# Minibinder variants against a RusA family endodeoxyribonuclease

The target was a RusA family crossover junction endodeoxyribonuclease from Pseudomonadota.

Target sequence: MNKITLPYPAPALMPNRKHGHHWATTQQAKAKARQEAYLLSGSLKYTGGGLKITFYTPDNRKRDLDNLLAAMKPALDGMAQAIGVDDALFDEIHLKKTKAQNKAAARVEIELLSG

Starting binder, the first baseline: DEEEVRRRARNFSRFSARELRALFAEAEARAGDDEESRRRFVEQARDFVASFERGLRALADELPDSEGIRRLIRELQDEMERERESFARRLLSQ

This is the structural model for those sequences.
Amino acid sequence: MNKITLPYPAPALMPNRKHGHHWATTQQAKAKARQEAYLLSGSLKYTGGGLKITFYTPDNRKRDLDNLLAAMKPALDGMAQAIGVDDALFDEIHLKKTKAQNKAAARVEIELLSG
Amino acid sequence: DEEEVRRRARNFSRFSARELRALFAEAEARAGDDEESRRRFVEQARDFVASFERGLRALADELPDSEGIRRLIRELQDEMERERESFARRLLSQ
């Protein structure tokens, strides 16, 4: 009711241009992330307490939380549209990352906190 | 709670149509004379619509089967596919 689970962000959504993704691949990843988050957020209710985002990473590679948050921007937009709020109203975002049990368990959990 | 599922299906379809049109606009703006980029966008639009169709089925599955819900889902899926076909025709004829 106050939490959704999303796939771990696609590589094309990461801000590092060194990975060399075709621009069409990046646009597709953004659209898919917005769509998936929109669909999965249909029953969420936001009461003003901010968000908690937990990344379950697929491996031990170093990953900065700010890059992971940047990769989540399309999904957060889709979620905000589904629940009818301007995402500028998220005054507080708590970020956490941890290693997933295995690659198949990699994911992102977003929890809407009580206001 | 059939009315809520109908509302969510219509809203999801409206959202997804805006996304598809944005993908079309980006393809027209950036593909230029590059046929491979145009073909790539057509394939990607098919994948996007397939994901949309699965999302609608997932919404319908939240309720016991009903003819009204099945009809709505088919109508929304058909509308999206017609828009995809129109986009693909225009993009590949350039």

All structures and binding outcomes here came from computation, not experiment.

## F15H

F15H on the binder lowered predicted binding against the baseline. Phe15, in helix 1, had packed against the target's Arg34, Gln35, Tyr38 and Gln81. Histidine touched Tyr38 and hydrogen-bonded to Gln81, but the smaller, more polar ring apparently covered too little of this patch.

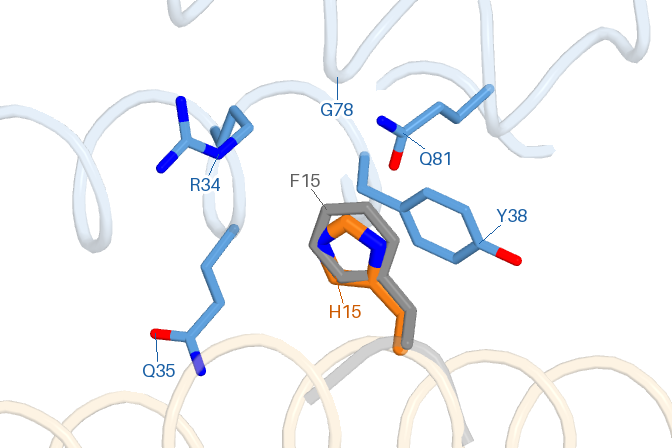
F15H, old side chain gray and new orange, with target Arg34, Gln35, Tyr38 and Gln81 in blue. Only one of the repeated predictions is pictured each time, with dashes for its possible hydrogen bonds; the text goes by what most predictions agree on, which may be fewer bonds.

## F48N

For F48N, the computed verdict was strongly unfavorable. Phe48, in helix 2, had lain against target Ala31 and Gln35, which the short, polar asparagine only grazed. The binder's Leu23 and Ser37 also lost contacts, suggesting that the ring steadied the wider interface.

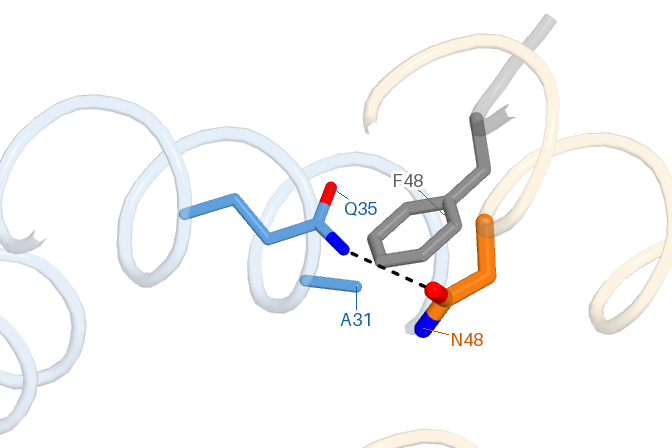
F48N with target Ala31 and Gln35.

## Q44Y

The Q44Y variant's predicted affinity was roughly maintained. In helix 2, tyrosine kept glutamine's packing against target Ala24 and Gln28, and traded hydrogen bonds with Gln28 for packing and a hydrogen bond at Thr25. The exchange seemed even, and Gln44 stayed.

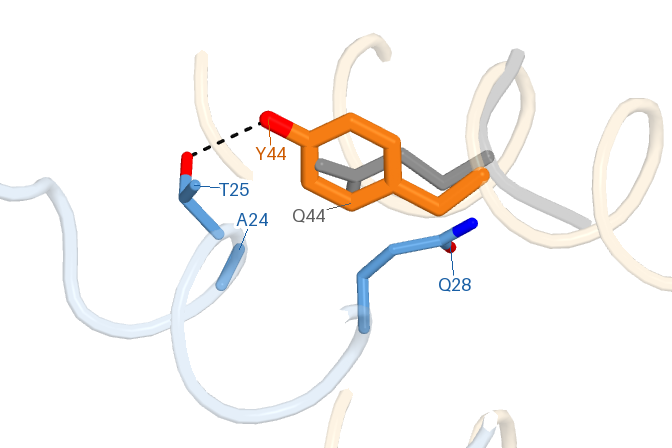
Q44Y with target Ala24, Thr25 and Gln28.

## E19Q/E26Q

E19Q/E26Q brought modelled binding far below the baseline. Both mutations removed a negative charge from helix 1. At position 19, a salt bridge to target Arg34 became a hydrogen bond, while Gln26 hardly reached target Trp23 and Gln27, where glutamate had packed. Binder Phe15 also slipped off target Gln35. Neither mutation was tested alone.

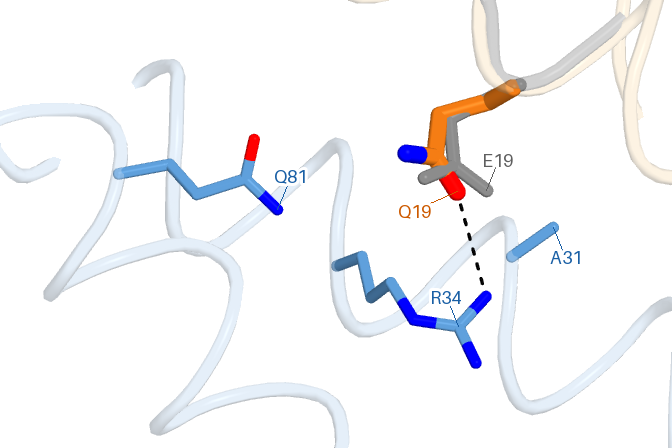
E19Q with target Ala31, Arg34 and Gln81.

## R30M/F41M

The prediction for R30M/F41M was very unfavorable. Arg30 in helix 1 had rested on target Trp23, and Phe41 in helix 2 on target Ala24. Flexible methionines may have replaced the flat guanidinium and ring poorly, but without a reliable pose the cause remained open.

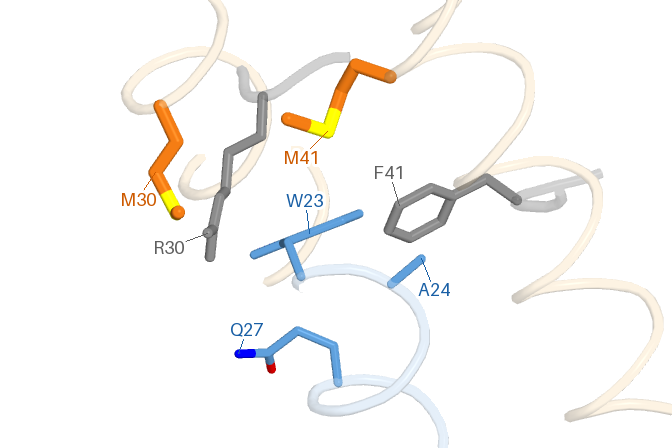
R30M/F41M with target Trp23, Ala24 and Gln27.

## E19I

The E19I variant's expected affinity held about level. Isoleucine gave up the salt bridge but packed against target Ala31, Arg34 and Gln35, perhaps offsetting both that loss and the contacts shed by binder Phe15 and Glu26. The charge thus looked replaceable, though the baseline kept Glu19.

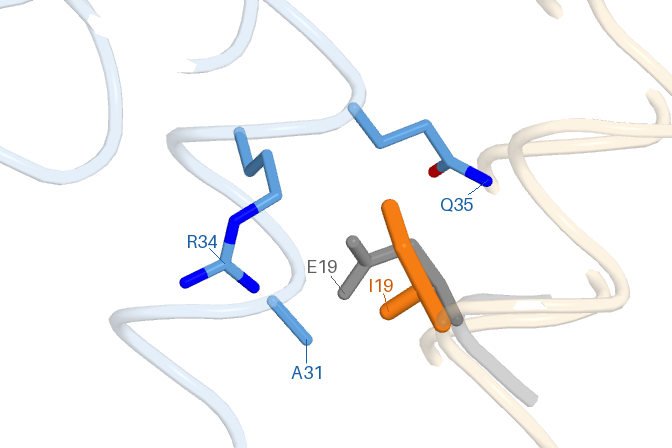
E19I with target Ala31, Arg34 and Gln35.

## S16D/L23R

S16D/L23R sent predicted binding sharply down. In helix 1, Ser16 had hydrogen-bonded to target Gln35, and Leu23 had packed against target Gln27 and Ala31. These close contacts may have been poor places for charges, but no dependable pose emerged to implicate either mutation.

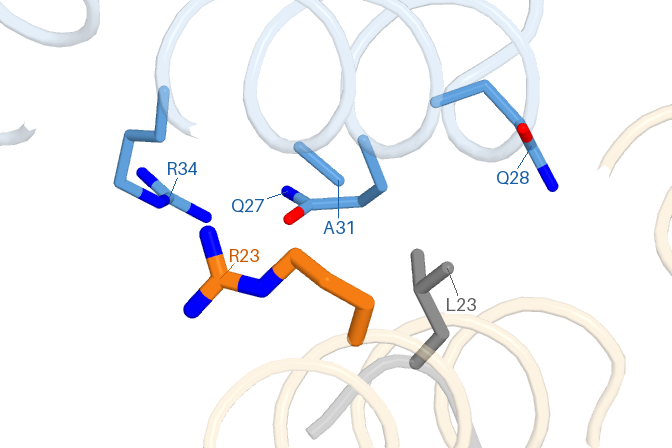
L23R laid onto the baseline pose, with target Gln27, Gln28, Ala31 and Arg34.

## F15I/F41L

For F15I/F41L, the modelled result was heavily unfavorable, and the binder's placement was uncertain. One ring had covered the target patch around Tyr38 and the other target Ala24. Both replacements were hydrophobic, hinting that size or shape mattered at one or both sites.

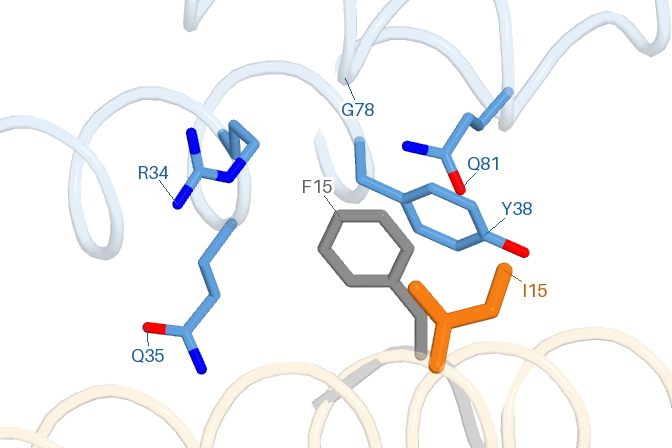
F15I laid onto the baseline pose, with target Arg34, Gln35, Tyr38 and Gln81.

## S51E

The S51E variant's computed affinity decreased steeply. Ser51, in helix 2, had only brushed target Lys32 and Gln35. Glutamate packed against Lys32 but came close to target Glu36, and repulsion between the acids probably outweighed the added contact.

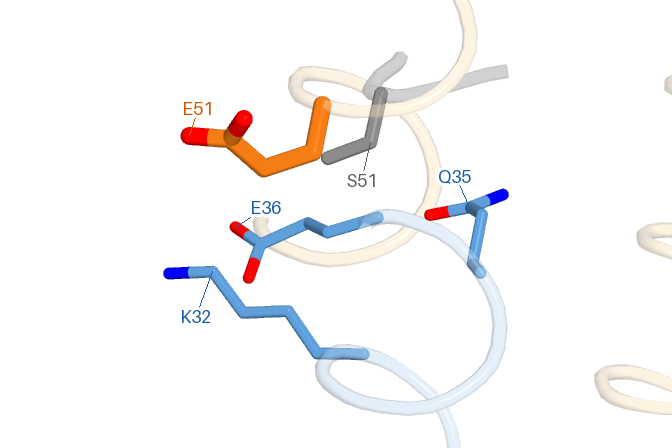
S51E with target Lys32, Gln35 and Glu36.

## A58Q

A58Q raised predicted binding and became the baseline. Ala58, in helix 2, had made no consistent target contact, and glutamine just skimmed target Leu39. Meanwhile, binder Arg54 approached the like-charged target Lys32, and binder Glu26 lost its packing on target Trp23. These contacts did not explain the gain.

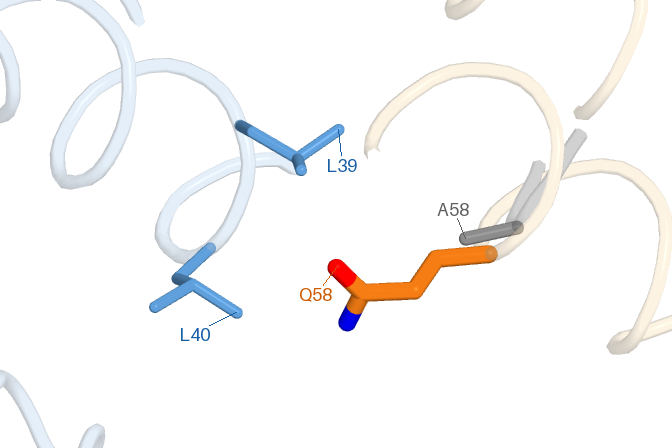
A58Q with target Leu39 and Leu40.

## A31L/S37W

For A31L/S37W, the computed verdict was favorable, and both mutations joined A58Q in the baseline. In the binder's loop, leucine packed against target Trp23, which alanine had scarcely reached. In helix 2, tryptophan replaced serine's hydrogen bond to target His22 with packing on His22 and Ala24.

Binder Glu26 regained target Trp23 and hydrogen-bonded to Gln27, and binder Phe41 gained a backbone-mediated hydrogen bond with target Gln28. Binder Ala27, Arg40 and Phe41 gave up some packing at the target's rings. Bulkier nonpolar side chains plausibly covered those rings better, though neither mutation could be credited alone.

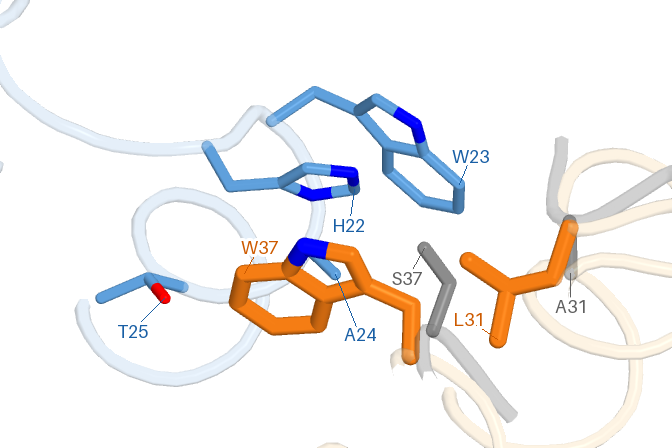
A31L/S37W with target His22, Trp23, Ala24 and Thr25.

## G55A

The G55A variant's predicted affinity decreased. Alanine in helix 2 packed against target Leu39, which glycine had only approached. The added contact did not account for the loss, although the methyl group may have crowded a tight spot.

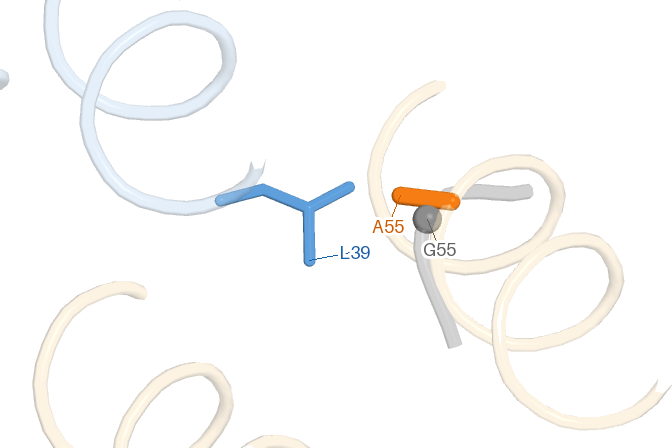
G55A with target Leu39.

## F41D

F41D drove modelled binding far down. Phe41 had packed against target Ala24 and Gln28, whereas aspartate only grazed Ala24 and lost the hydrogen bond with Gln28. Binder Arg18 and Gln44 gained contacts, but binder Glu26 and Leu31 let go of target Gln27 and Trp23, respectively. A short acid seemed unable to support this end of the interface.

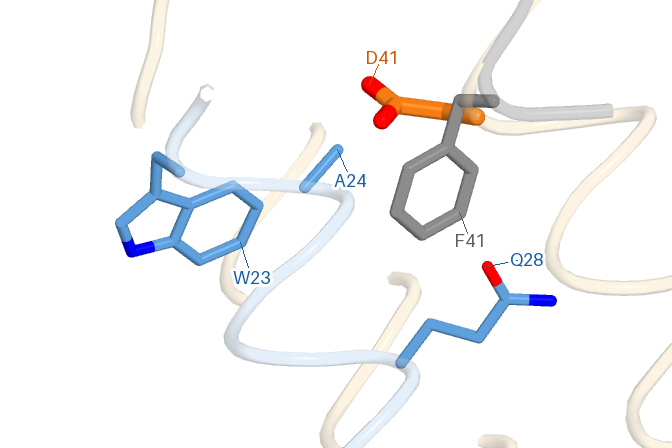
F41D with target Trp23, Ala24 and Gln28.

## F52I

The prediction for F52I was unfavorable. Isoleucine in helix 2 packed against target Gln35 more than phenylalanine had, yet binder Ser16 lost its hydrogen bond to that residue, and binder Gln44 lost packing on target Thr25. The ring may have helped position the binder's helices.

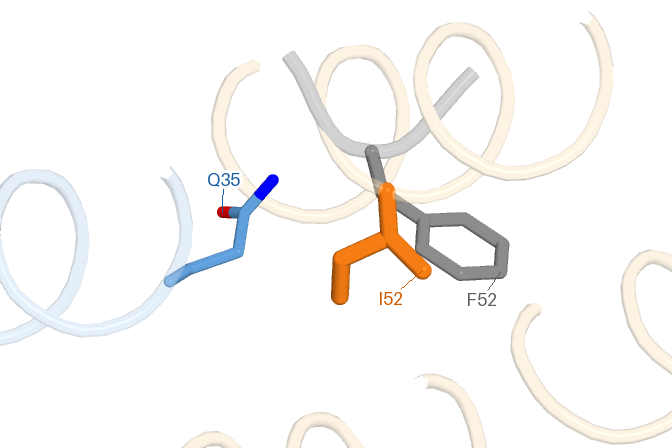
F52I with target Gln35.

## F15M/R18T

The F15M/R18T variant's expected affinity fell. Methionine still packed against target Arg34, Gln35 and Tyr38 but missed Gln81, and threonine, also in helix 1, lost arginine's faint contact with Gln81. Uncovering Gln81 may have cost more than new contacts from binder Glu19 and Ser51 returned, though the mutations were not separated.

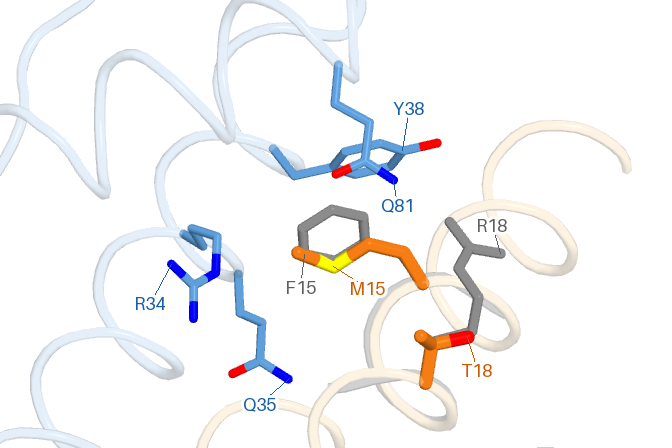
F15M/R18T with target Arg34, Gln35, Tyr38 and Gln81.

## S51G

S51G left predicted binding about flat, and Ser51 stayed. Glycine retained only a light touch on target Gln35, dropping serine's marginal contacts with Lys32 and Glu36, while binder Gln44 shifted its packing from target Thr25 to Gln28. The hydroxyl seemed dispensable, consistent with S51E having suffered from added charge or bulk.

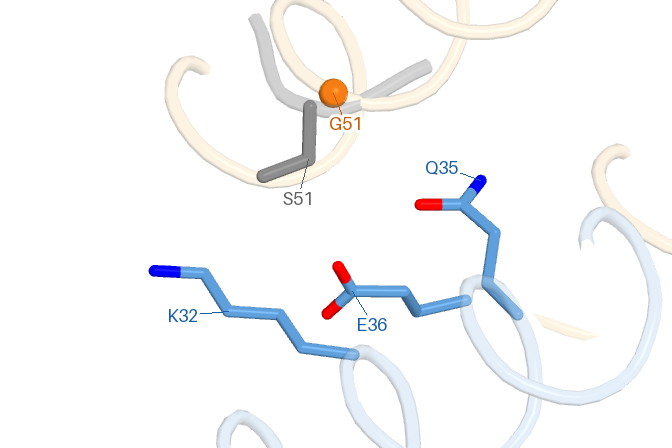
S51G with target Lys32, Gln35 and Glu36.

## F48E

For F48E, the modelled verdict was strongly unfavorable. Phe48 had spanned target Ala31, Lys32 and Gln35, but glutamate packed only against Ala31 and formed no salt bridge with Lys32. Binder Glu26 and Gln44 also lost hydrogen bonds. As with F48N, a polar group apparently could not replace the broad nonpolar ring.

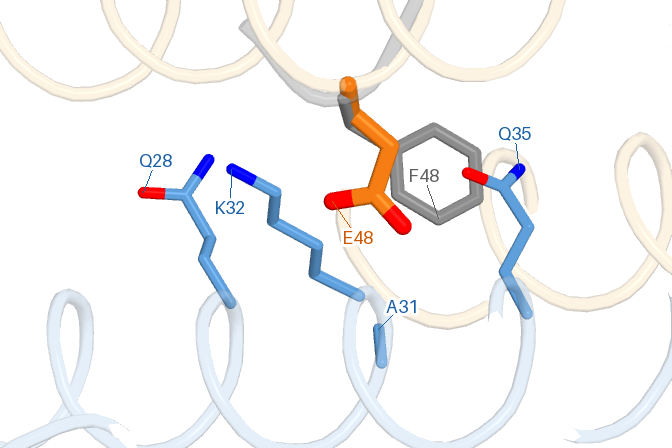
F48E with target Gln28, Ala31, Lys32 and Gln35.

## F15L/F41L

The F15L/F41L variant's predicted affinity dropped greatly, with no trustworthy pose. It removed the rings that had covered the target around Tyr38 and at Ala24 and Gln28. Echoing F15I/F41L, this suggested that hydrophobicity alone was insufficient, though F41L, common to both, could have caused both losses.

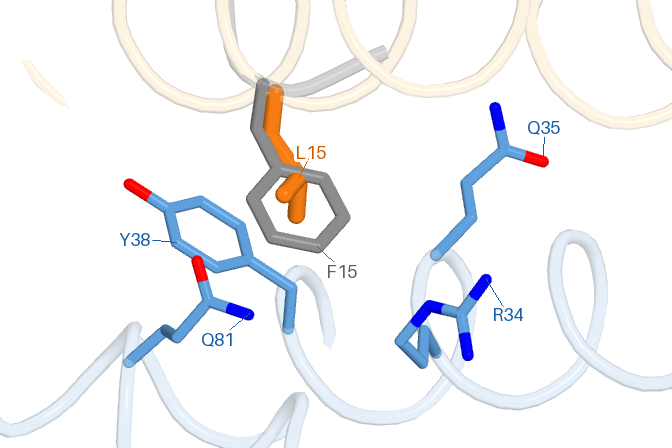
F15L laid onto the baseline pose, with target Arg34, Gln35, Tyr38 and Gln81.

## Final design

The best design carried A31L/S37W/A58Q. It was predicted to bind far better than the starting binder, with a confidently modelled interface.

Final sequence: DEEEVRRRARNFSRFSARELRALFAEAEARLGDDEEWRRRFVEQARDFVASFERGLRQLADELPDSEGIRRLIRELQDEMERERESFARRLLSQ

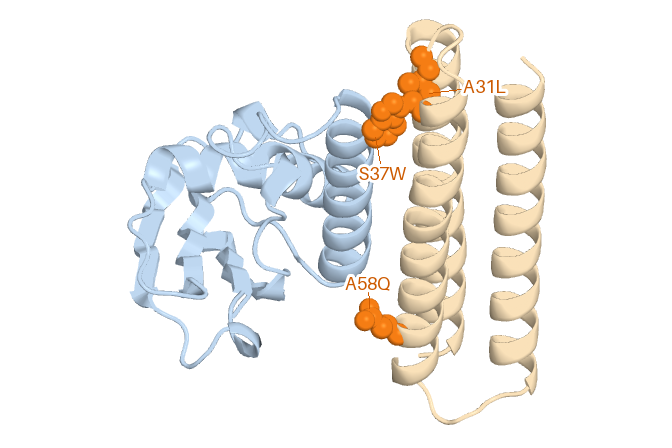
The final complex, target pale blue and binder pale orange, with side chains that differ from the start as orange spheres.

## What the target wants

The predictions favored broad nonpolar side chains along the target surface from His22 to Leu39. Phenylalanine did best at binder positions 15 (over target Arg34, Gln35, Tyr38 and Gln81), 41 (over Ala24 and Gln28) and 48 (over Ala31, Lys32 and Gln35). Binder Leu31 and Trp37 were favored as a pair against target His22, Trp23 and Ala24, and Gln58 helped for unclear reasons.

Binder Ser16, Leu23, Glu26 and Arg30 also lined the interface but were changed only in pairs, while Phe12, Leu59 and Asp47's salt bridge to target Lys32 went untested. Position 19 accepted glutamate or isoleucine, and position 44 glutamine or tyrosine.

The predictions favored keeping binder position 51 small and uncharged beside target Glu36, position 52 as phenylalanine and position 55 as glycine. They went against polar or acidic replacements for the three key phenylalanines, and an added contact did not always raise predicted affinity.